The target is an outer membrane beta-barrel domain from a Bradyrhizobium protein. The binding site is a largely hydrophobic face of its strands, bordered by charged and aromatic loop residues.

Target sequence: MIFEPRYVVAAFGLIVSSPLVHAEEKEPLAVIELGAATERSIQDGTYSAGPSAAVEFPVIKDWLEIETGISPLFRAGQTEWQADVLFKKPFTINEHVEFMVGAGPQLSYATAGGGTKVAGEFAMEWMIWPTKDRKFGWFIEPTYSVTLNKGHEQAIGLTGGLMIALY

The starting design is a 70-residue minibinder that lays two helices against this face.

Starting sequence: DKKKKDDDDLKLQKAIVKAVIKAADKGIESASKKLDSIKDKNSPEAIFLKVIIALLKIIIAILEKYLERN

Folding the sequences together gives this model.
């Protein structure tokens, strides 16, 4: 009632269509993240899981990175497709590890007639680069989400996988 | 041998990028066909498909810029 899904979904589309501010020197153009995601509903304890793919790119050096991704999450009897845009602040821990905190909108669509839901998503991410050339690595990303729809469904999630940095 | 390793890494990265672009193009094609079959272009499913197509196009643009650079 407070939110019309059309306007919220349109706003999400506008956010991801915003012009990109090009990162300054010595950062990758983008990082591809490929992995698996799991999610557990806090309200009913159900689990879902599926593959996840995302691209992360710097916008303001050392201050702002944007990640956008798509994840089909499977549970008994249905698939929930999730798309998100996360605005993340990076912190360099050492030459091998970066930590990020972020937040942003998540849009989901359930194939079994649940319709489209909009959520706020909060994430932490550790990016681990085993070699100093930082071309390949892995990540782990716990998340927390709250739907903006009536009921304010909450979920905790965990995504992890491989990274490919593109310079 | 450092130069050879760097050349091999670039070859691998390009192959992965091209595969991701190909998968994204197929995703756009599938989503577009589904979207065309939906009567109400303002329905929740149609709007979600439009968002997915837009995201995939952004991803392709970034990855194609990488390929131009390298």
């Amino acid at each position: 009632m407070i939110f019309e899904p059309r306007y919220v979904v349109a706003a999400f589309g506008l956010i991801v269509s915003s012009p990109l501010v090009h990162a300054e020197e010595k950062e990758p153009l983008a990082v591809i993240e490929l992995g698996a995601a799991t999610e557990r509903s806090i309200q009913d304890g159900t689990y879902s899981a599926g593959p996840s793919a995302a691209v992360e790119f710097p916008v303001i050096k050392d201050w702002l990175e944007i990640e956008t991704g798509i994840s089909p999450l499977f549970r008994a009897g249905q698939t929930e497709w999730q798309a998100d845009v996360l605005f993340k602040k990076p912190f360099t821990i050492n030459e091998h590890v970066e930590f990020m905190v972020g937040a942003g909108p998540q849009l989901s669509y359930a194939t079994a007639g649940g319709g489209t839901k909009v959520a706020g998503e909060f994430a932490m991410e550790w990016m681990i680069w085993p070699t100093k050339d930082r071309k390949f690595g892995w990540f782990i990303e716990p998340t927390y989400s709250v739907t903006l729809n009536k009921g304010h469904e909450q979920a905790i999630g965990l995504t992890g996988g491989l990274m490919i940095a593109l310079y | 041998d450092k130069k050879k390793k760097d050349d091999d890494d670039l070859k691998l990265q390009k192959a992965i990028v091209k595969a991701v672009i190909k998968a994204a193009d197929k995703g756009i094609e599938s989503a577009s066909k589904k979207l065309d079959s939906i009567k109400d272009k303002n329905s929740p499913e149609a709007i979600f498909l439009k968002v997915i197509i837009a995201l995939l196009k952004i991803i392709i643009a970034i990855l194609e810029k990488y390929l131009e650079r390298n």

All structures and binding outcomes here are computed predictions, not measurements. Each mutant is made from, and compared with, the best design so far, called the reference.

## Glutamine at binder position 55

With glutamine in place of Leu55, predicted affinity increases. The leucine, in the second helix, only grazes the target's Thr68 and Ala83. Glutamine rests against target Thr68 and Ile70 and hydrogen bonds to Thr68 and the backbone of Gly69 and Asp84. Its amide apparently uses polar groups that leucine cannot. This mutant becomes the reference.

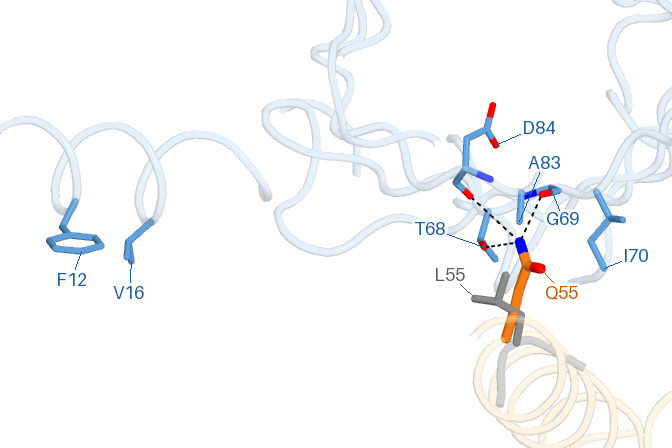
Glutamine in place of Leu55 near target Thr68, Gly69, Ile70 and Asp84, with the old side chain gray, the new one orange and target residues blue. These views use one predicted model apiece and draw its polar contacts as dashes; the description keeps to bonds found in a majority of the models.

## Proline at binder position 55

Once proline stands in place of Gln55, the binder is predicted to bind more loosely, and no reliable pose emerges. Proline cannot make the amide's hydrogen bonds and may also distort the helix. Gln55 stays.

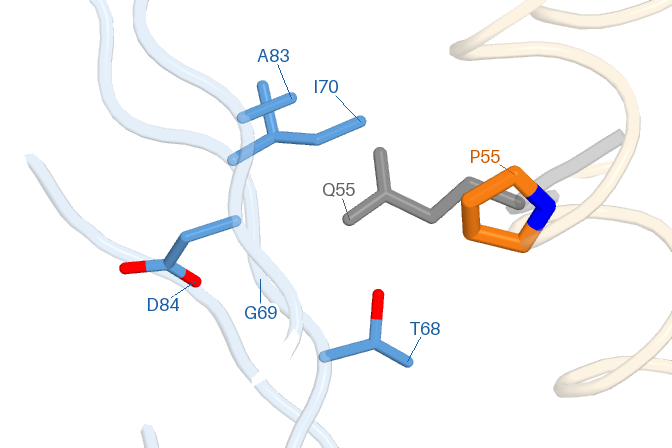
Proline in place of Gln55, near target Thr68, Gly69 and Asp84.

## Methionine at binder position 59

Methionine in place of Ile59 weakens predicted affinity. Isoleucine sits against the target's Val55 and Thr68, while the mutant cannot be placed with confidence. Both side chains are hydrophobic, so the compact, branched shape probably matters. Ile59 is kept.

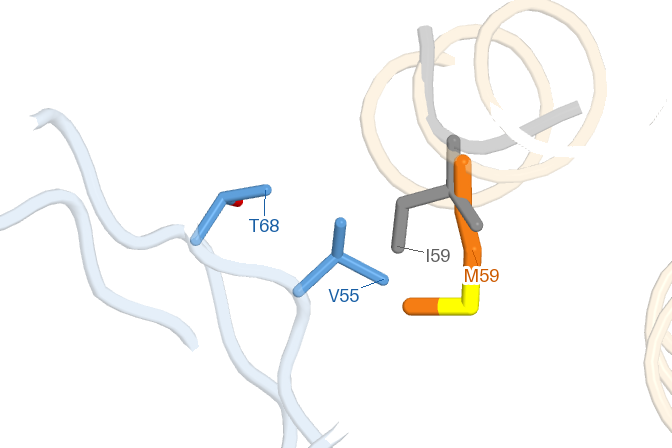
Methionine in place of Ile59, beside target Val55 and Thr68.

## Phenylalanine at binder position 70

The form with phenylalanine in place of Asn70 is expected to grip the target far less tightly. Asparagine, the binder's last residue, hydrogen bonds to the backbone of target Tyr167. A phenyl ring offers no such bond, which may be why the pose becomes uncertain. Asn70 remains.

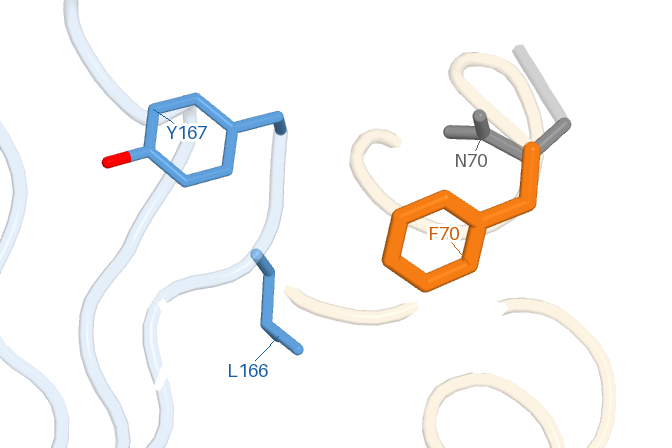
Phenylalanine in place of Asn70, laid onto the earlier pose near target Leu166 and Tyr167.

## Asparagine at binder position 48

What asparagine in place of Phe48 does to predicted binding is reduce it sharply. The ring, early in the second helix, covers the target's Trp81, Leu107, Ser108 and Tyr109. A small polar side chain presumably cannot fill this patch, and no dependable pose is found. The reference is unchanged.

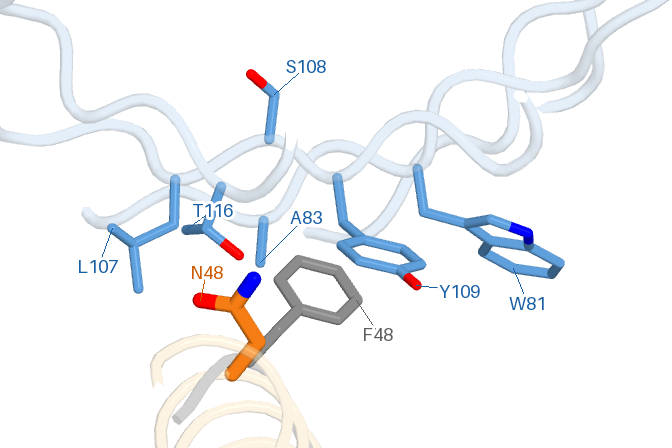
Asparagine in place of Phe48, laid onto the earlier pose near target Trp81, Leu107 and Tyr109.

## Histidine at binder position 9

As a result of histidine in place of Asp9, computed affinity decreases and the pose is unresolved. In the first helix, aspartate touches target Phe136 and forms a salt bridge with Lys135, despite the like charge of nearby Asp133. Losing that bridge plausibly outweighs any relief from repulsion. Asp9 stays.

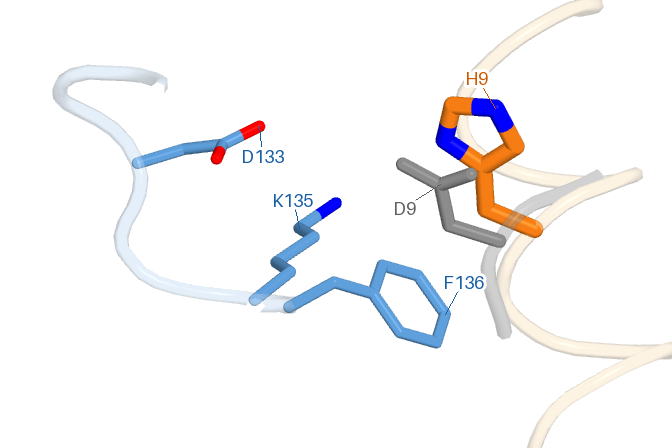
Histidine in place of Asp9, near target Asp133, Lys135 and Phe136.

## Arginine at binder positions 5 and 65

With arginine in place of both Lys5 and Lys65, the binder is predicted to bind about as before. Position 5 loses its salt bridge to target Asp133, and position 65 now only brushes target Leu29. Neither contact seems decisive, although the replacements are tested only together. Both lysines are retained.

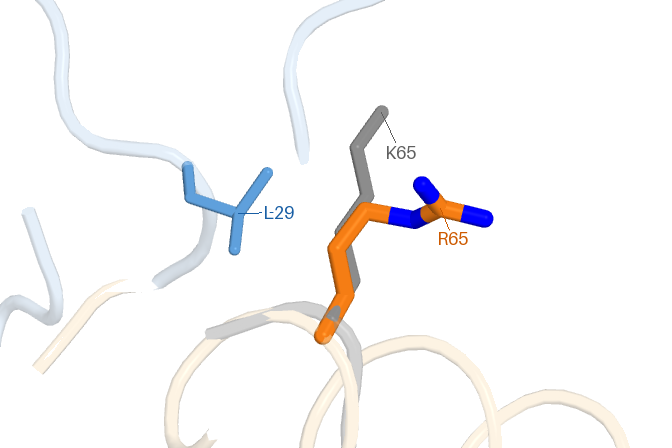
Arginine in place of Lys65, beside target Leu29.

## Histidine at binder position 55

Histidine in place of Gln55 greatly weakens predicted affinity and leaves no trustworthy pose. Histidine can hydrogen bond, but its rigid ring probably cannot reach target Thr68 and the neighboring backbone as the flexible glutamine does. Polarity alone seems insufficient, and Gln55 is kept.

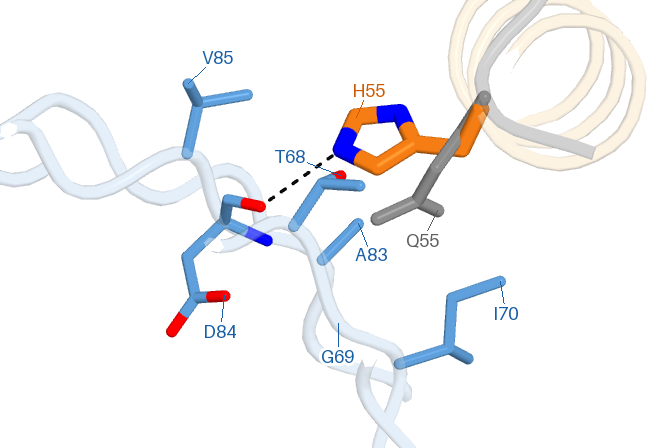
Histidine in place of Gln55, near target Thr68, Gly69 and Asp84.

## Arginine at binder position 45

The form carrying arginine in place of Glu45 grips far less tightly in the prediction, with no settled pose. Glutamate lies against target Tyr109, a contact that does little to explain so large a loss. Positive charge may be unwelcome near the helix's amino end. Glu45 remains.

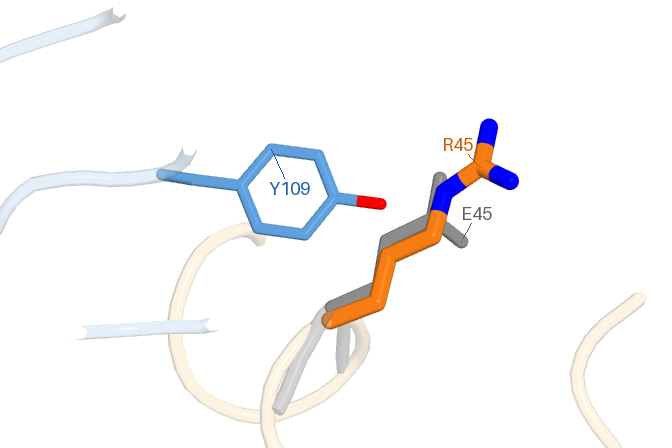
Arginine in place of Glu45, laid onto the earlier pose beside target Tyr109.

## Aspartate and glutamate at binder positions 63 and 65

Together, aspartate in place of Leu63 and glutamate in place of Lys65 reduce predicted binding steeply. The original residues lean on the target's Ile32 and Leu29, respectively, and the mutant has no convincing pose. Carboxylates likely suit this oily surface poorly, though neither can be blamed alone. Both are discarded.

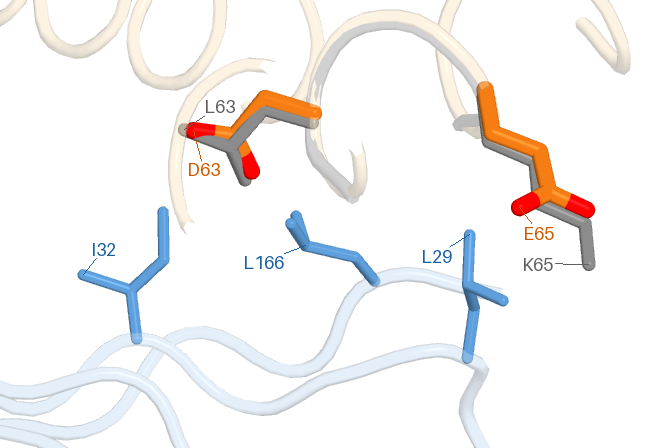
Aspartate in place of Leu63 and glutamate in place of Lys65, laid onto the earlier pose near target Leu29 and Ile32.

## Glutamate and phenylalanine at binder positions 25 and 66

As a result of glutamate in place of Asp25 and phenylalanine in place of Tyr66, predicted affinity increases. Position 25 has no lasting target contact either way. At 66, tyrosine touches target Leu166 and Tyr167, while phenylalanine touches only Leu166. Dropping the hydroxyl may suit that hydrophobic neighbor, and glutamate may steady the first helix, but the effects cannot be separated. Both enter the reference.

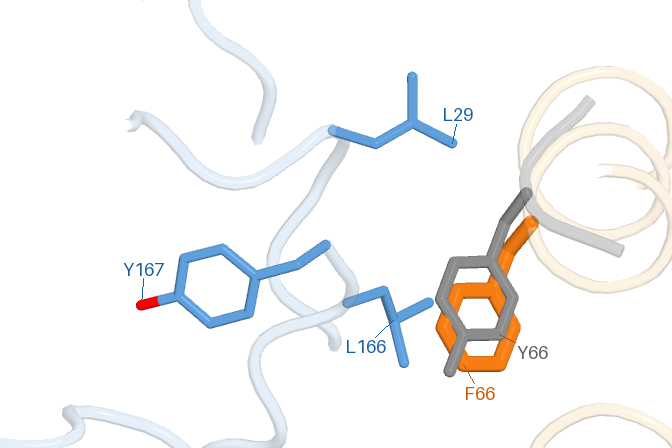
Phenylalanine in place of Tyr66, near target Leu29, Leu166 and Tyr167.

## Proline at binder position 49

Once proline is adopted in place of Leu49, the binder is expected to bind more tightly. Neither residue steadily touches the target. Elsewhere, binder Ile58 gains contact with target Gly13, while binder Pro44 loses a hydrogen bond to target Thr116 and binder Glu45 leaves target Tyr109. Proline may reshape the start of the second helix, but these contacts do not explain the gain. Pro49 is carried forward.

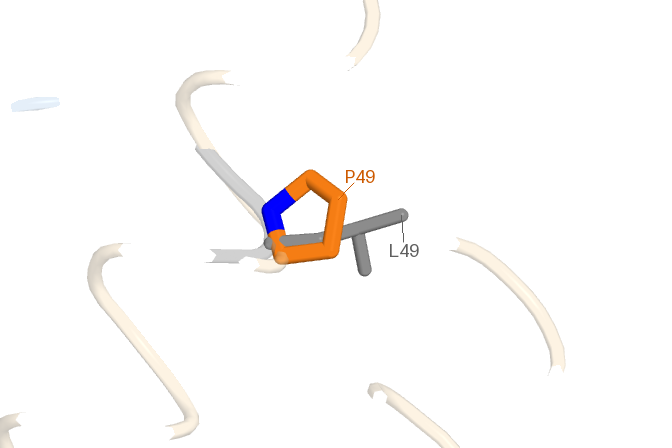
Proline in place of Leu49, with the old binder laid onto the new pose and no target residue close enough to draw.

## Glutamate at binder position 12

Glutamate in place of Leu12 strongly weakens modelled affinity. Leucine nestles against target Phe136, whereas glutamate finds no steady partner. Binder Gln13 also loses Phe136, and binder Ile58 loses target Gly13. The aromatic ring evidently prefers a nonpolar neighbor here, and Leu12 stays.

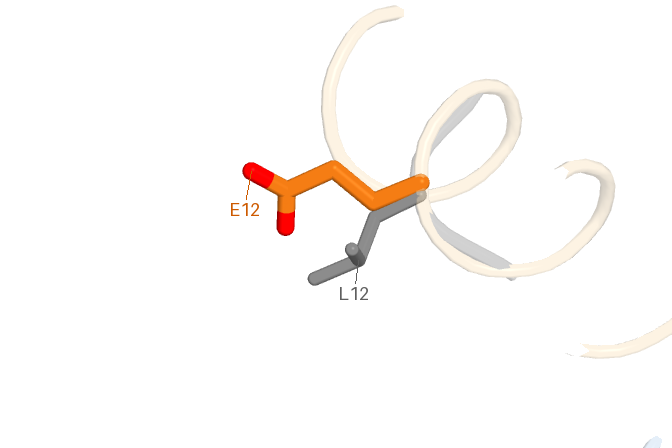
Glutamate in place of Leu12, with the old binder laid onto the new pose and no target residue close enough to draw.

## Glycine at binder position 56

The form with glycine in place of Leu56 is predicted to grip more tightly. Leucine's contact with target Ile70 disappears, as do those of binder Gln55 with Ile70 and binder Ile58 with target Gly13. However, binder Val20 now reaches target Ile32, and binder Asp6 no longer sits near the like-charged target Asp133. Removing bulk may let the helices settle differently. This mutant becomes the reference.

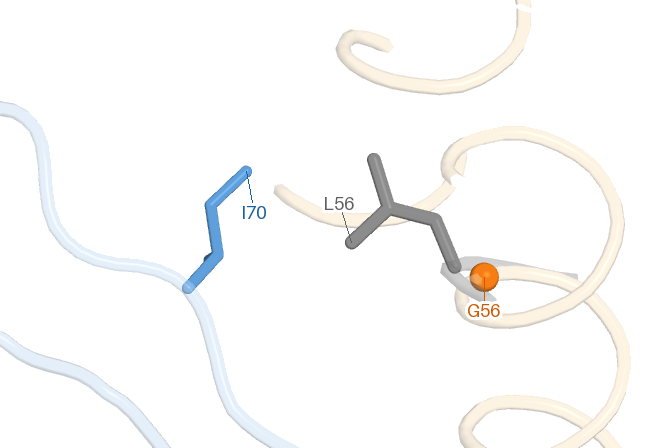
Glycine in place of Leu56, near target Ile70.

## Phenylalanine at binder position 9

What phenylalanine in place of Asp9 does to computed binding is reduce it. The ring still touches target Lys135 and Phe136, but the salt bridge is gone. Binder Lys5 also loses target Asp133, and binder Leu12 and Gln13 lose Phe136. As with histidine, the missing negative charge may unsettle the first helix's position. Asp9 is retained.

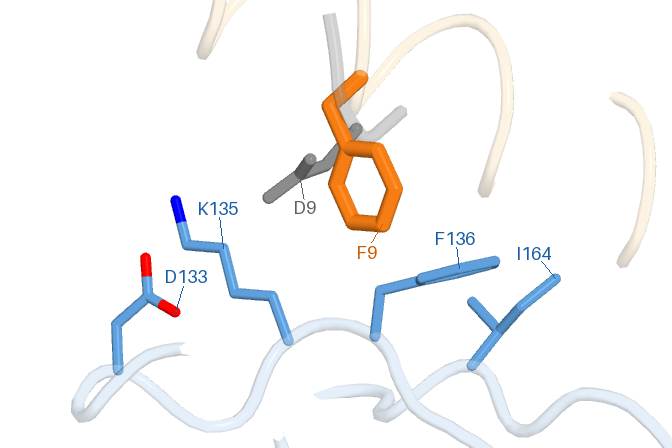
Phenylalanine in place of Asp9, near target Asp133, Lys135 and Phe136.

## Leucine at binder position 48

With leucine in place of Phe48, predicted affinity decreases greatly. Leucine keeps the target's Trp81 and Tyr109 but misses Ala83, Leu107 and Ser108, and a regained hydrogen bond from binder Pro44 to target Thr116 does not compensate. Taken with asparagine, this suggests that the patch needs a broad ring. Phe48 stays.

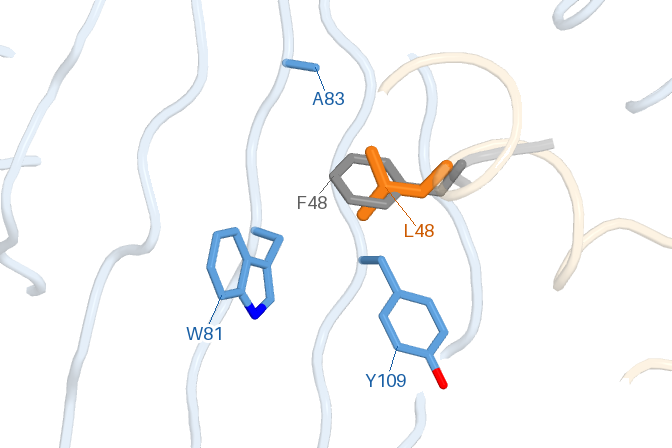
Leucine in place of Phe48 near target Trp81, Ala83 and Tyr109, with the old binder laid onto the new pose.

## What this target wants from a binder

The best design carries Glu25, Pro49, Gln55, Gly56 and Phe66. It has a confidently modelled interface and is predicted to bind far better than the starting design.

Final sequence: DKKKKDDDDLKLQKAIVKAVIKAAEKGIESASKKLDSIKDKNSPEAIFPKVIIAQGKIIIAILEKFLERN

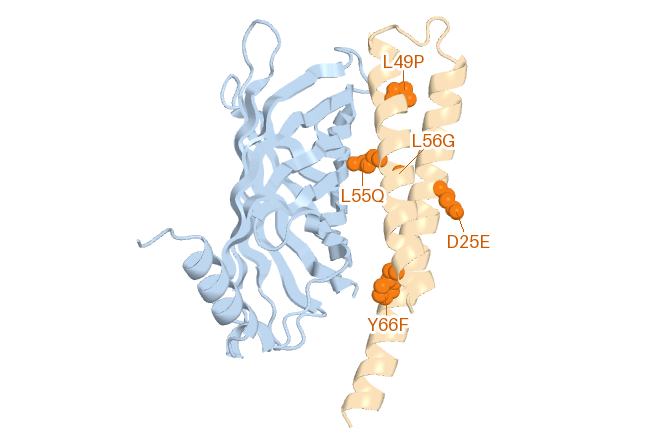
The final complex, with the target pale blue, the binder pale orange and side chains that differ from the start as orange spheres.

The predictions favor shape-matched hydrophobic side chains on the binder: a broad aromatic at 48 over target Trp81, Leu107 and Tyr109, leucine at 12 against target Phe136, and isoleucine at 59 against target Val55. Binder Leu63 and Phe66 extend this cover to target Ile32 and Leu166, though both are tested only in paired replacements.

They also favor specific polar groups: glutamine at 55 for target Thr68 and the adjacent backbone, aspartate at 9 for target Lys135, and asparagine at 70 for the backbone of target Tyr167. Proline at 49 and glycine at 56 appear to help indirectly and may not transfer to other scaffolds.

The predictions argue against shrinking the ring at 48, placing acids against hydrophobic patches, reversing the charge at 45, and trading the polar anchors for rigid rings.